User: An arginine sits in a loop of this sulfurtransferase from an Omnitrophica bacterium, with side chains of a 92-residue minibinder gathered around it. How does the binder meet this surface?

Target: MPKSFKEFVQEARESGIPEIDAKTLKEKMERGDRFVLIDVRDTEDRENGTIPGAIHLSKGKLELKIADEISDPKEEIVLHCGGGSRSLLAAKSLREMGYENVTSLAGGYRGWKELQ

Starting binder: SKKKIKEFERNLREELGFPPELIKKSMKLLEEIKKDVRKKVKKGMSKDKIFEDFRKRAFKFMDEEGLGELARIGLTKPLIRMFLFFYSEAKQ

Predicted structure:
Amino acid sequence: MPKSFKEFVQEARESGIPEIDAKTLKEKMERGDRFVLIDVRDTEDRENGTIPGAIHLSKGKLELKIADEISDPKEEIVLHCGGGSRSLLAAKSLREMGYENVTSLAGGYRGWKELQ
Amino acid sequence: SKKKIKEFERNLREELGFPPELIKKSMKLLEEIKKDVRKKVKKGMSKDKIFEDFRKRAFKFMDEEGLGELARIGLTKPLIRMFLFFYSEAKQ
């Protein structure tokens, strides 16, 4: 039997990918912290709203395009999707590529929207 | 860099809805940041120190223009993205 999506996401979480919540993200943005925020959702999902200042790199293009945006492997990156699952997988993928400071937004865009 | 600057300007107009006068001022700020980053990298200043100088300048601009919370957040992240590009270009 193939591994379920839920199992796969849980393995990414257990591999030590750090997570932050929407409140922490908002505080980081208000302070002007040096990090890059990346929205890995598909284009259609963004039609109902975005987090201000997020770069759009869909999960399917992320690894191909990330070096165009970030050349320093030590740069802090926060990834988000709709609910936090795809961004955990994306963060693990970037860590495997050698990005040293990659964090997933728990609750994703939906958690962000609820905080507003 | 030319493509990134065009993307930044489009974001101000289309995503943030900035009026034309504010867009002009923001693009002038961006050019000043580009020149300043290039100069400071050439002088050997640390990335952290250059970033702190940039952040102070950006926040001063936002204060002077009276930007509300959403506009400040919406401008800050694209400016930081542009800072990172300018820094990387200057290090080449």
């Amino acid at each position: 039997m193939p591994k379920s999506f839920k199992e796969f996401v849980q393995e990414a979480r257990e591999s030590g990918i750090p997570e932050i919540d929407a409140k922490t993200l908002k505080e980081k943005m208000e302070r002007g912290d040096r990090f890059v925020l990346i929205d890995v959702r598909d284009t259609e999902d963004r039609e109902n709203g975005t987090i201000p200042g997020a770069i759009h790199l869909s999960k399917g293009k992320l690894e191909l395009k990330i070096a165009d945006e970030i050349s320093d492997p030590k740069e802090e990156i926060v990834l988000h999707c709709g609910g936090g699952s795809r961004s955990l997988l994306a963060a693990k993928s970037l860590r495997e590529m050698g990005y040293e400071n990659v964090t997933s937004l728990a609750g994703g865009y939906r958690g962000w929207k609820e905080l507003q | 860099s030319k493509k990134k600057i065009k993307e930044f300007e489009r974001n101000l107009r289309e995503e943030l809805g900035f009026p034309p006068e504010l867009i002009k001022k923001s693009m002038k700020l961006l050019e000043e940041i580009k020149k300043d980053v290039r100069k400071k990298v050439k002088k050997g200043m640390s990335k952290d120190k250059i970033f702190e100088d940039f952040r102070k300048r950006a926040f001063k601009f936002m204060d002077e223009e009276g930007l509300g919370e959403l506009a400040r957040i919406g401008l800050t992240k694209p400016l930081i993205r542009m800072f990172l590009f300018f820094y990387s270009e200057a290090k080449q």

Advisor: That arginine is the target's R34. The binder's helix 3 lies along it and the preceding R31 and G32, while helix 4 reaches the target's M29, P52, G53 and E69. All structures and binding effects here are computed, and none has been checked by experiment. Each candidate is compared with the current lead, initially the starting binder.

User: What does F59R do in helix 3?

Advisor: It is predicted to diminish binding sharply. The binder's F59 rests against the target's R31, whereas arginine finds no lasting partner. An aromatic face suits an arginine side chain, and another positive charge probably does not.

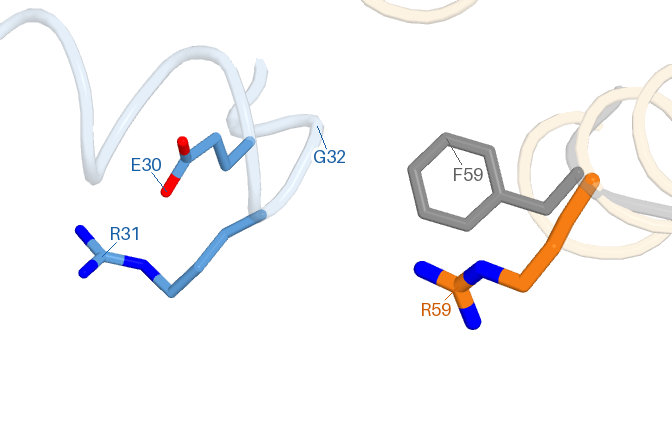
F59R near the target's E30, R31 and G32, with the old side chain gray, the new one orange and target residues blue. Throughout, dashed lines are the polar contacts of just the one model drawn; only those that persist from model to model count as bonds in the text.

User: And D48A, in the same helix?

Advisor: Predicted binding is greatly diminished. Alanine cannot make the salt bridge from the binder's D48 to the target's R34, which suggests that this charge pair anchors the helix. The candidate cannot be placed reliably, so its contacts are uncertain.

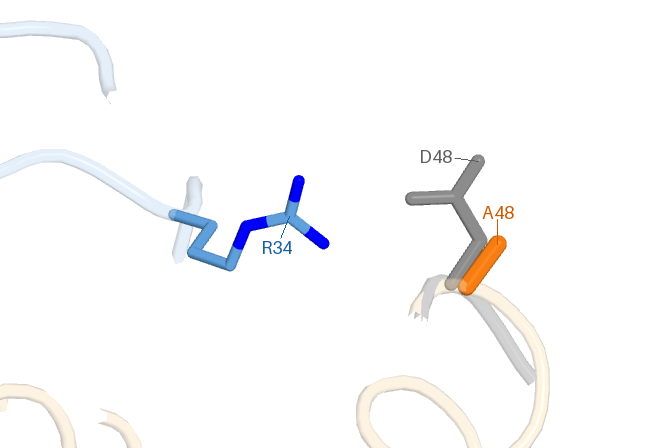
D48A beside the target's R34, with the candidate overlaid on the earlier pose.

User: What about G74Y in helix 4?

Advisor: This is predicted to diminish binding. Glycine only grazes the target's P52. Tyrosine leans on it, and the binder's I73 reaches the target's E30, but the binder's E69 and S88 lose their bonds to the target's K26 and S71. The added bulk may shift the helix.

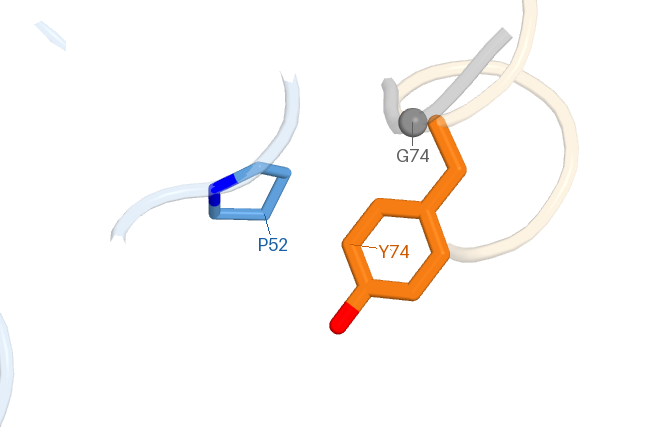
G74Y next to the target's P52.

User: How does R81Y fare, further along?

Advisor: The model has it diminishing binding severely. Both side chains lie against the target's I55, but a salt bridge to the target's E69 becomes a neutral hydrogen bond. The positive charge seems to be what matters.

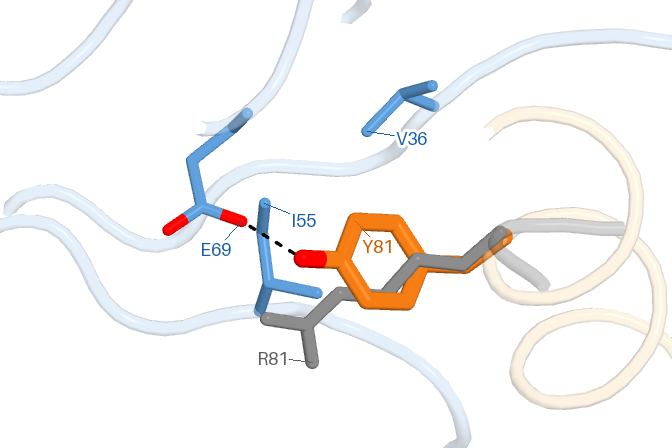
R81Y with the target's V36, I55 and E69.

User: And S88Q, near that helix's end?

Advisor: It is expected to diminish binding by a wide margin. The binder's serine hydrogen-bonds to the target's S71, and glutamine may be too long to do the same. With no dependable placement for this candidate, that explanation is tentative.

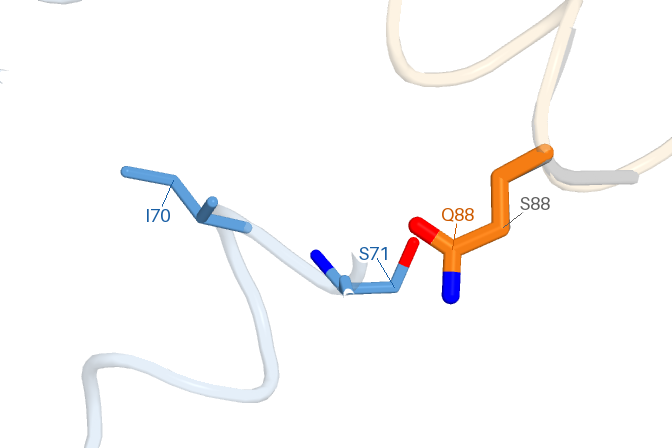
S88Q near the target's I70 and S71, superimposed on the earlier pose.

User: What if position 59 takes leucine, F59L?

Advisor: That is predicted to diminish binding heavily. Leucine only brushes the target's R31, and a new contact between the binder's I73 and the target's E30 does not compensate. Together with F59R, this suggests that the position needs a broad, flat ring.

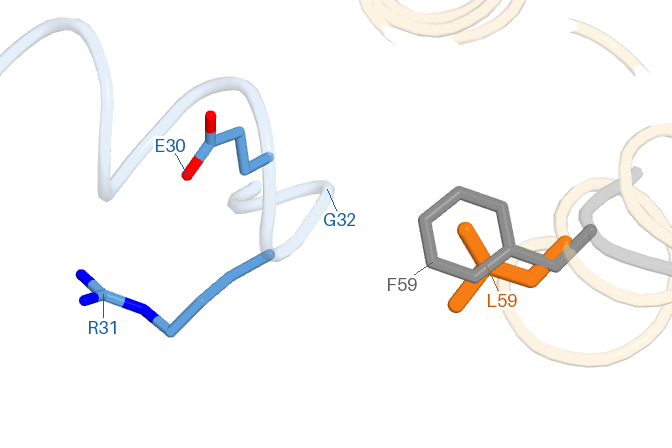
F59L alongside the target's E30, R31 and G32.

User: What comes of F51Y+L70E+I73F?

Advisor: The combination is predicted to boost binding and becomes the current lead. The binder's Y51 stays against the target's R34 and adds a hydrogen bond to the G32 backbone. Where I73 touched the target's M29 and P52, F73 also reaches K26, E30 and W112, plausibly filling a wider patch. The binder's E70 just skims P52, and its K77 loses contact with M29. No single edit can be credited.

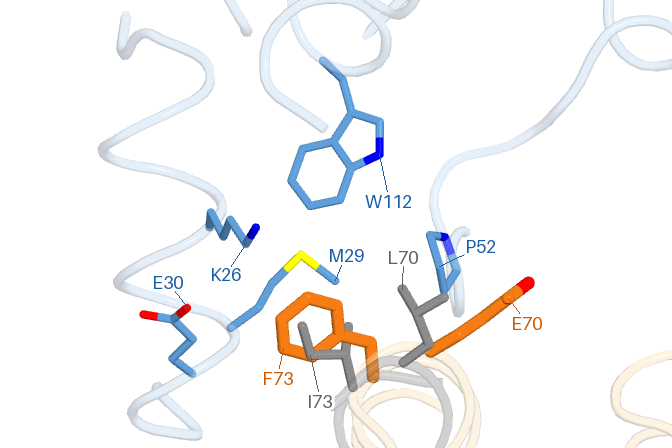
I73F and L70E among the target's K26, M29, E30, P52 and W112.

User: What does E89L do at the end of helix 4?

Advisor: Predicted binding is essentially unchanged, so the edit is left behind. Neither side chain keeps any hold on the target.

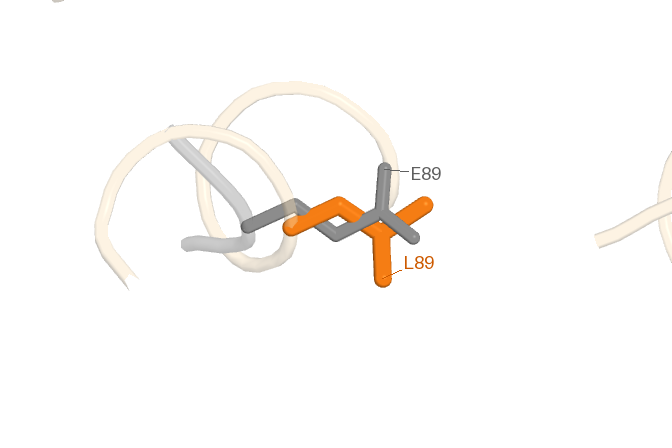
E89L, with no target residue near enough to draw.

User: And K77N, in the middle of that helix?

Advisor: It is predicted to boost binding and joins the current lead. Lysine lies against the target's F35 and G53, hydrogen-bonding to the F35 backbone. Asparagine instead contacts L37 and G53 and bonds to both backbones. The binder's Y51 also gains a bond to the target's D33 backbone, and its E70 settles against P52. A short amide may let the surfaces sit closer.

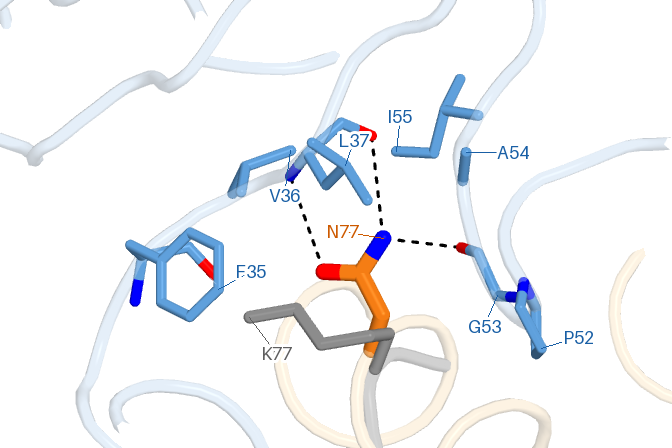
K77N amid the target's F35 to L37 and P52 to I55.

User: What happens with Y51P?

Advisor: Binding is greatly diminished in the prediction. Proline offers neither the ring that covers the target's R34 nor the hydroxyl for the G32 and D33 backbone, and it may distort helix 3. The model settles on no trustworthy arrangement.

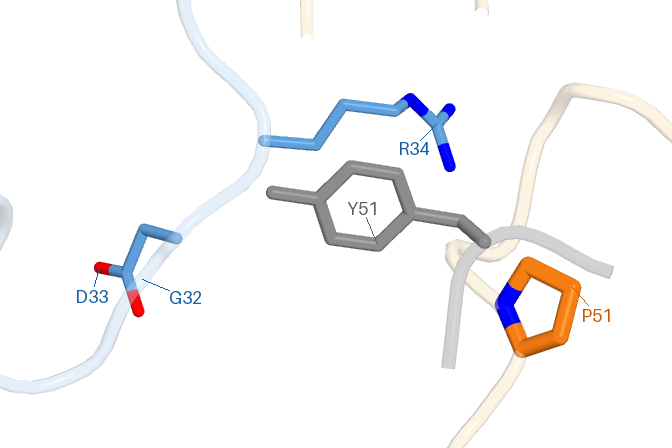
Y51P by the target's G32, D33 and R34, overlaid on the earlier pose.

User: How about F73Y+G74Y+N77I?

Advisor: Together they are predicted to diminish binding steeply. Y73 hydrogen-bonds to the target's W112 and Q116 but leaves E30 and P52. Y74 meets P52, while I77 touches M29, F35, L37 and G53 without asparagine's backbone bonds. The binder's T76 gains contacts, but its K4 loses the target's D68 and E69, and its Y51 loses the D33 bond. The binder may be displaced, and G74Y is already unfavorable alone.

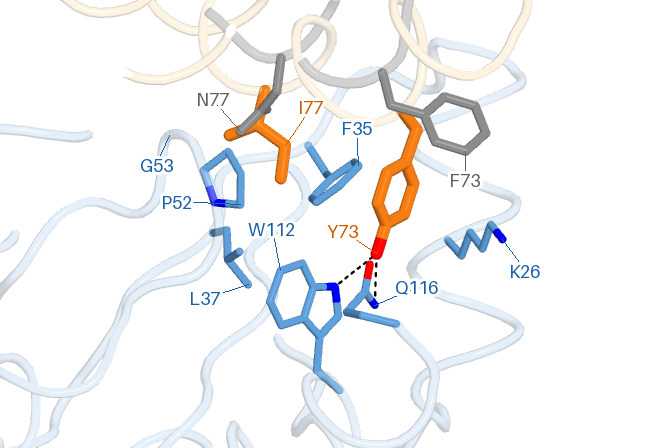
F73Y and N77I near the target's K26, F35, L37, P52, G53, W112 and Q116, with the old binder laid onto the new pose.

User: And Y51F+F59N+F73H?

Advisor: This set is expected to diminish binding drastically. F51 keeps the target's R34 but drops the backbone bonds, N59 lets go of the target's E30 to G32, and H73 retains only M29. Each loss could contribute, though their shares cannot be separated.

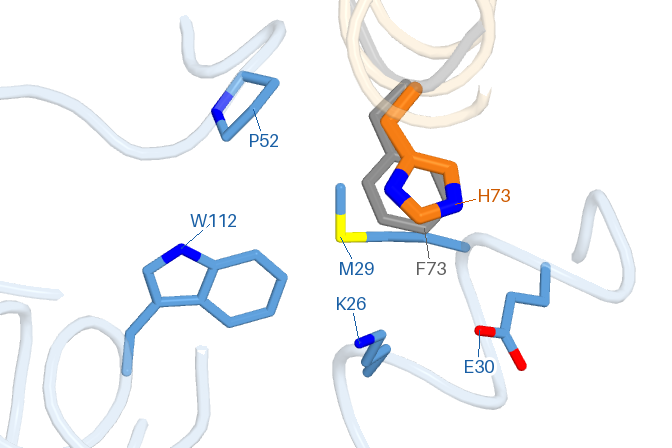
F73H facing the target's K26, M29, E30, P52 and W112.

User: What about E15D+K47M+Y51W?

Advisor: The prediction is strongly diminished binding. D15, in helix 1, loses a faint contact with the target's R46. M47 still touches the target's R34 and removes a like-charge pairing, but forfeits salt bridges to D72 and E75. W51 covers D33 and R34 without tyrosine's backbone bonds, and the binder's N77 loses its own. Bulk apparently cannot replace these polar links, though no edit is isolated.

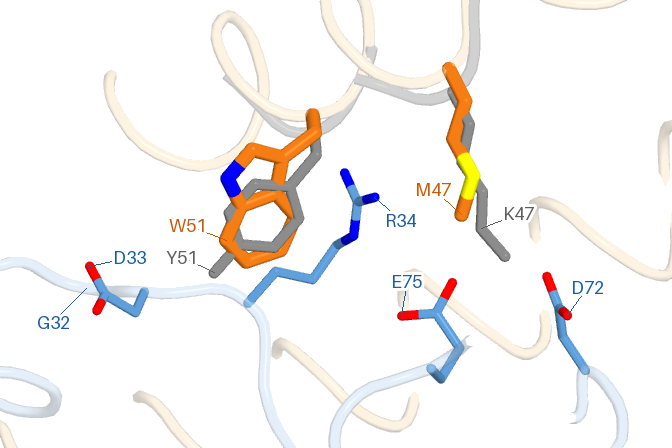
Y51W and K47M with the target's G32, D33, R34, D72 and E75.

User: What does G74T do?

Advisor: It is predicted to diminish binding. Threonine, like glycine, hardly reaches the target's P52 and G53, and the binder's P78 loses contact with G53. As with tyrosine, a side chain here may disturb how the helix sits.

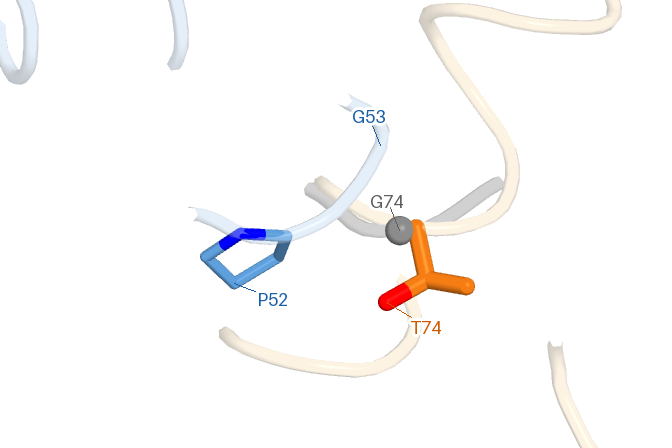
G74T near the target's P52 and G53.

User: And R55Y, in helix 3?

Advisor: Modelled binding is diminished. Tyrosine keeps arginine's contact with the target's G32 and adds R31, but the binder's F59 loses both E30 and R31. The binder's N77 also swaps its L37 backbone bond for P52. The new ring may be crowding out F59.

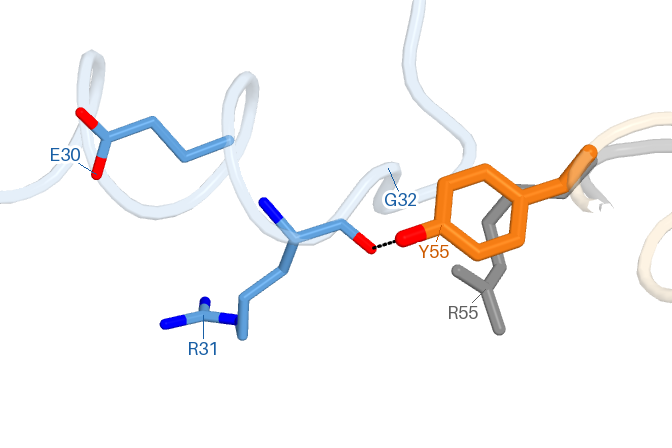
R55Y beside the target's E30, R31 and G32.

User: How does P78F fare in helix 4?

Advisor: The edit is predicted to boost binding and enters the current lead. Both residues rest on the target's G53, while the binder's N77 trades its L37 and G53 backbone bonds for one to P52. The contacts do not clearly explain the gain. A ring may cover the glycine better, or removing proline may relax the helix.

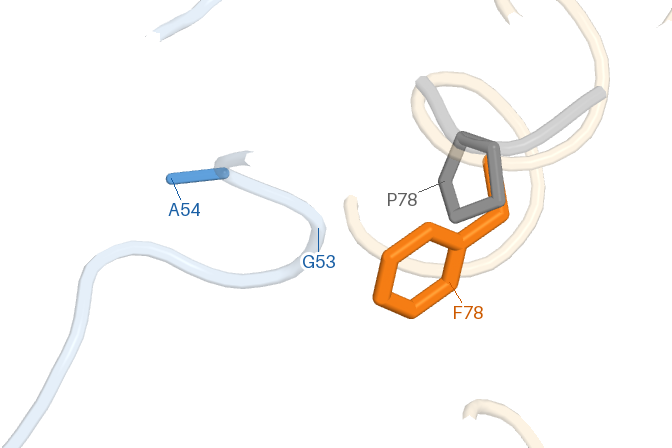
P78F by the target's G53 and A54.

User: And E70N?

Advisor: It leaves predicted binding about level and is not kept. Both side chains lie against the target's P52, so the charge seems dispensable.

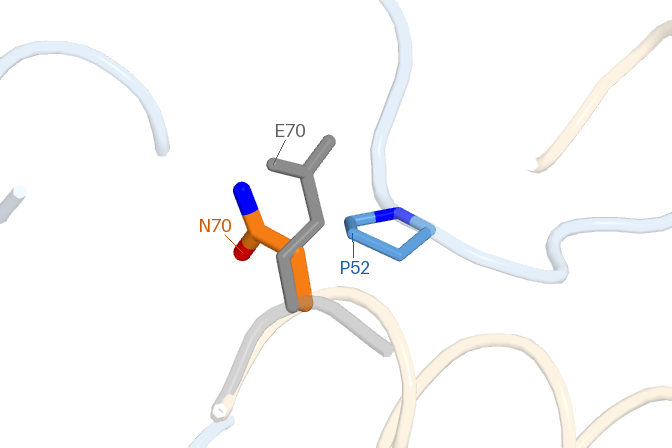
E70N next to the target's P52.

User: What about L16M in helix 1?

Advisor: No appreciable change in binding is predicted, and the current lead stands. Leucine grazes the target's G53 and methionine rests on P52, an exchange that apparently counts for little.

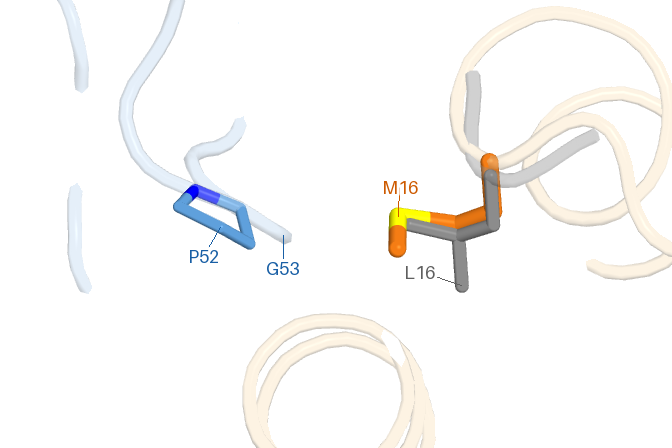
L16M near the target's P52 and G53.

User: Which design comes out best, and what does this target want?

Advisor: The best carries F51Y+L70E+I73F+K77N+P78F. Its interface is modelled with confidence, and its predicted binding is far stronger than the starting binder's.

Final binder: SKKKIKEFERNLREELGFPPELIKKSMKLLEEIKKDVRKKVKKGMSKDKIYEDFRKRAFKFMDEEGLGEEARFGLTNFLIRMFLFFYSEAKQ

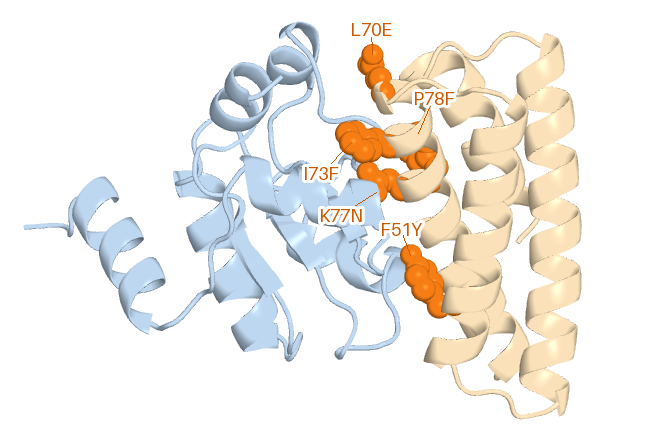
The whole final complex, with the target pale blue, the binder pale orange and side chains that differ from the start as orange spheres.

On the binder's helix 3, the predictions favor acidic D48 paired with the target's R34, aromatic F59 against R31, and arginine over tyrosine at 55. The binder's Y51, covering R34 and bonding to the loop backbone, and K47, bridging to D72 and E75, also look useful, though that evidence comes largely from combined edits.

On helix 4, they favor the short amide N77 and aromatic F78 at the target's P52 and G53 loop, positive R81 opposite the target's E69, and small, polar S88 beside S71. The binder's F73 appears to suit the patch between M29, P52 and W112, although it is never changed alone. Binder positions 16, 70 and 89 tolerate the alternatives that leave the rest of the lead intact.

The predictions argue against removing the charge at binder positions 48 or 81, losing the ring at 59, putting proline at 51, lengthening S88 or adding bulk at G74. A new contact is seldom worthwhile here if it dislodges the neighbors already holding the target.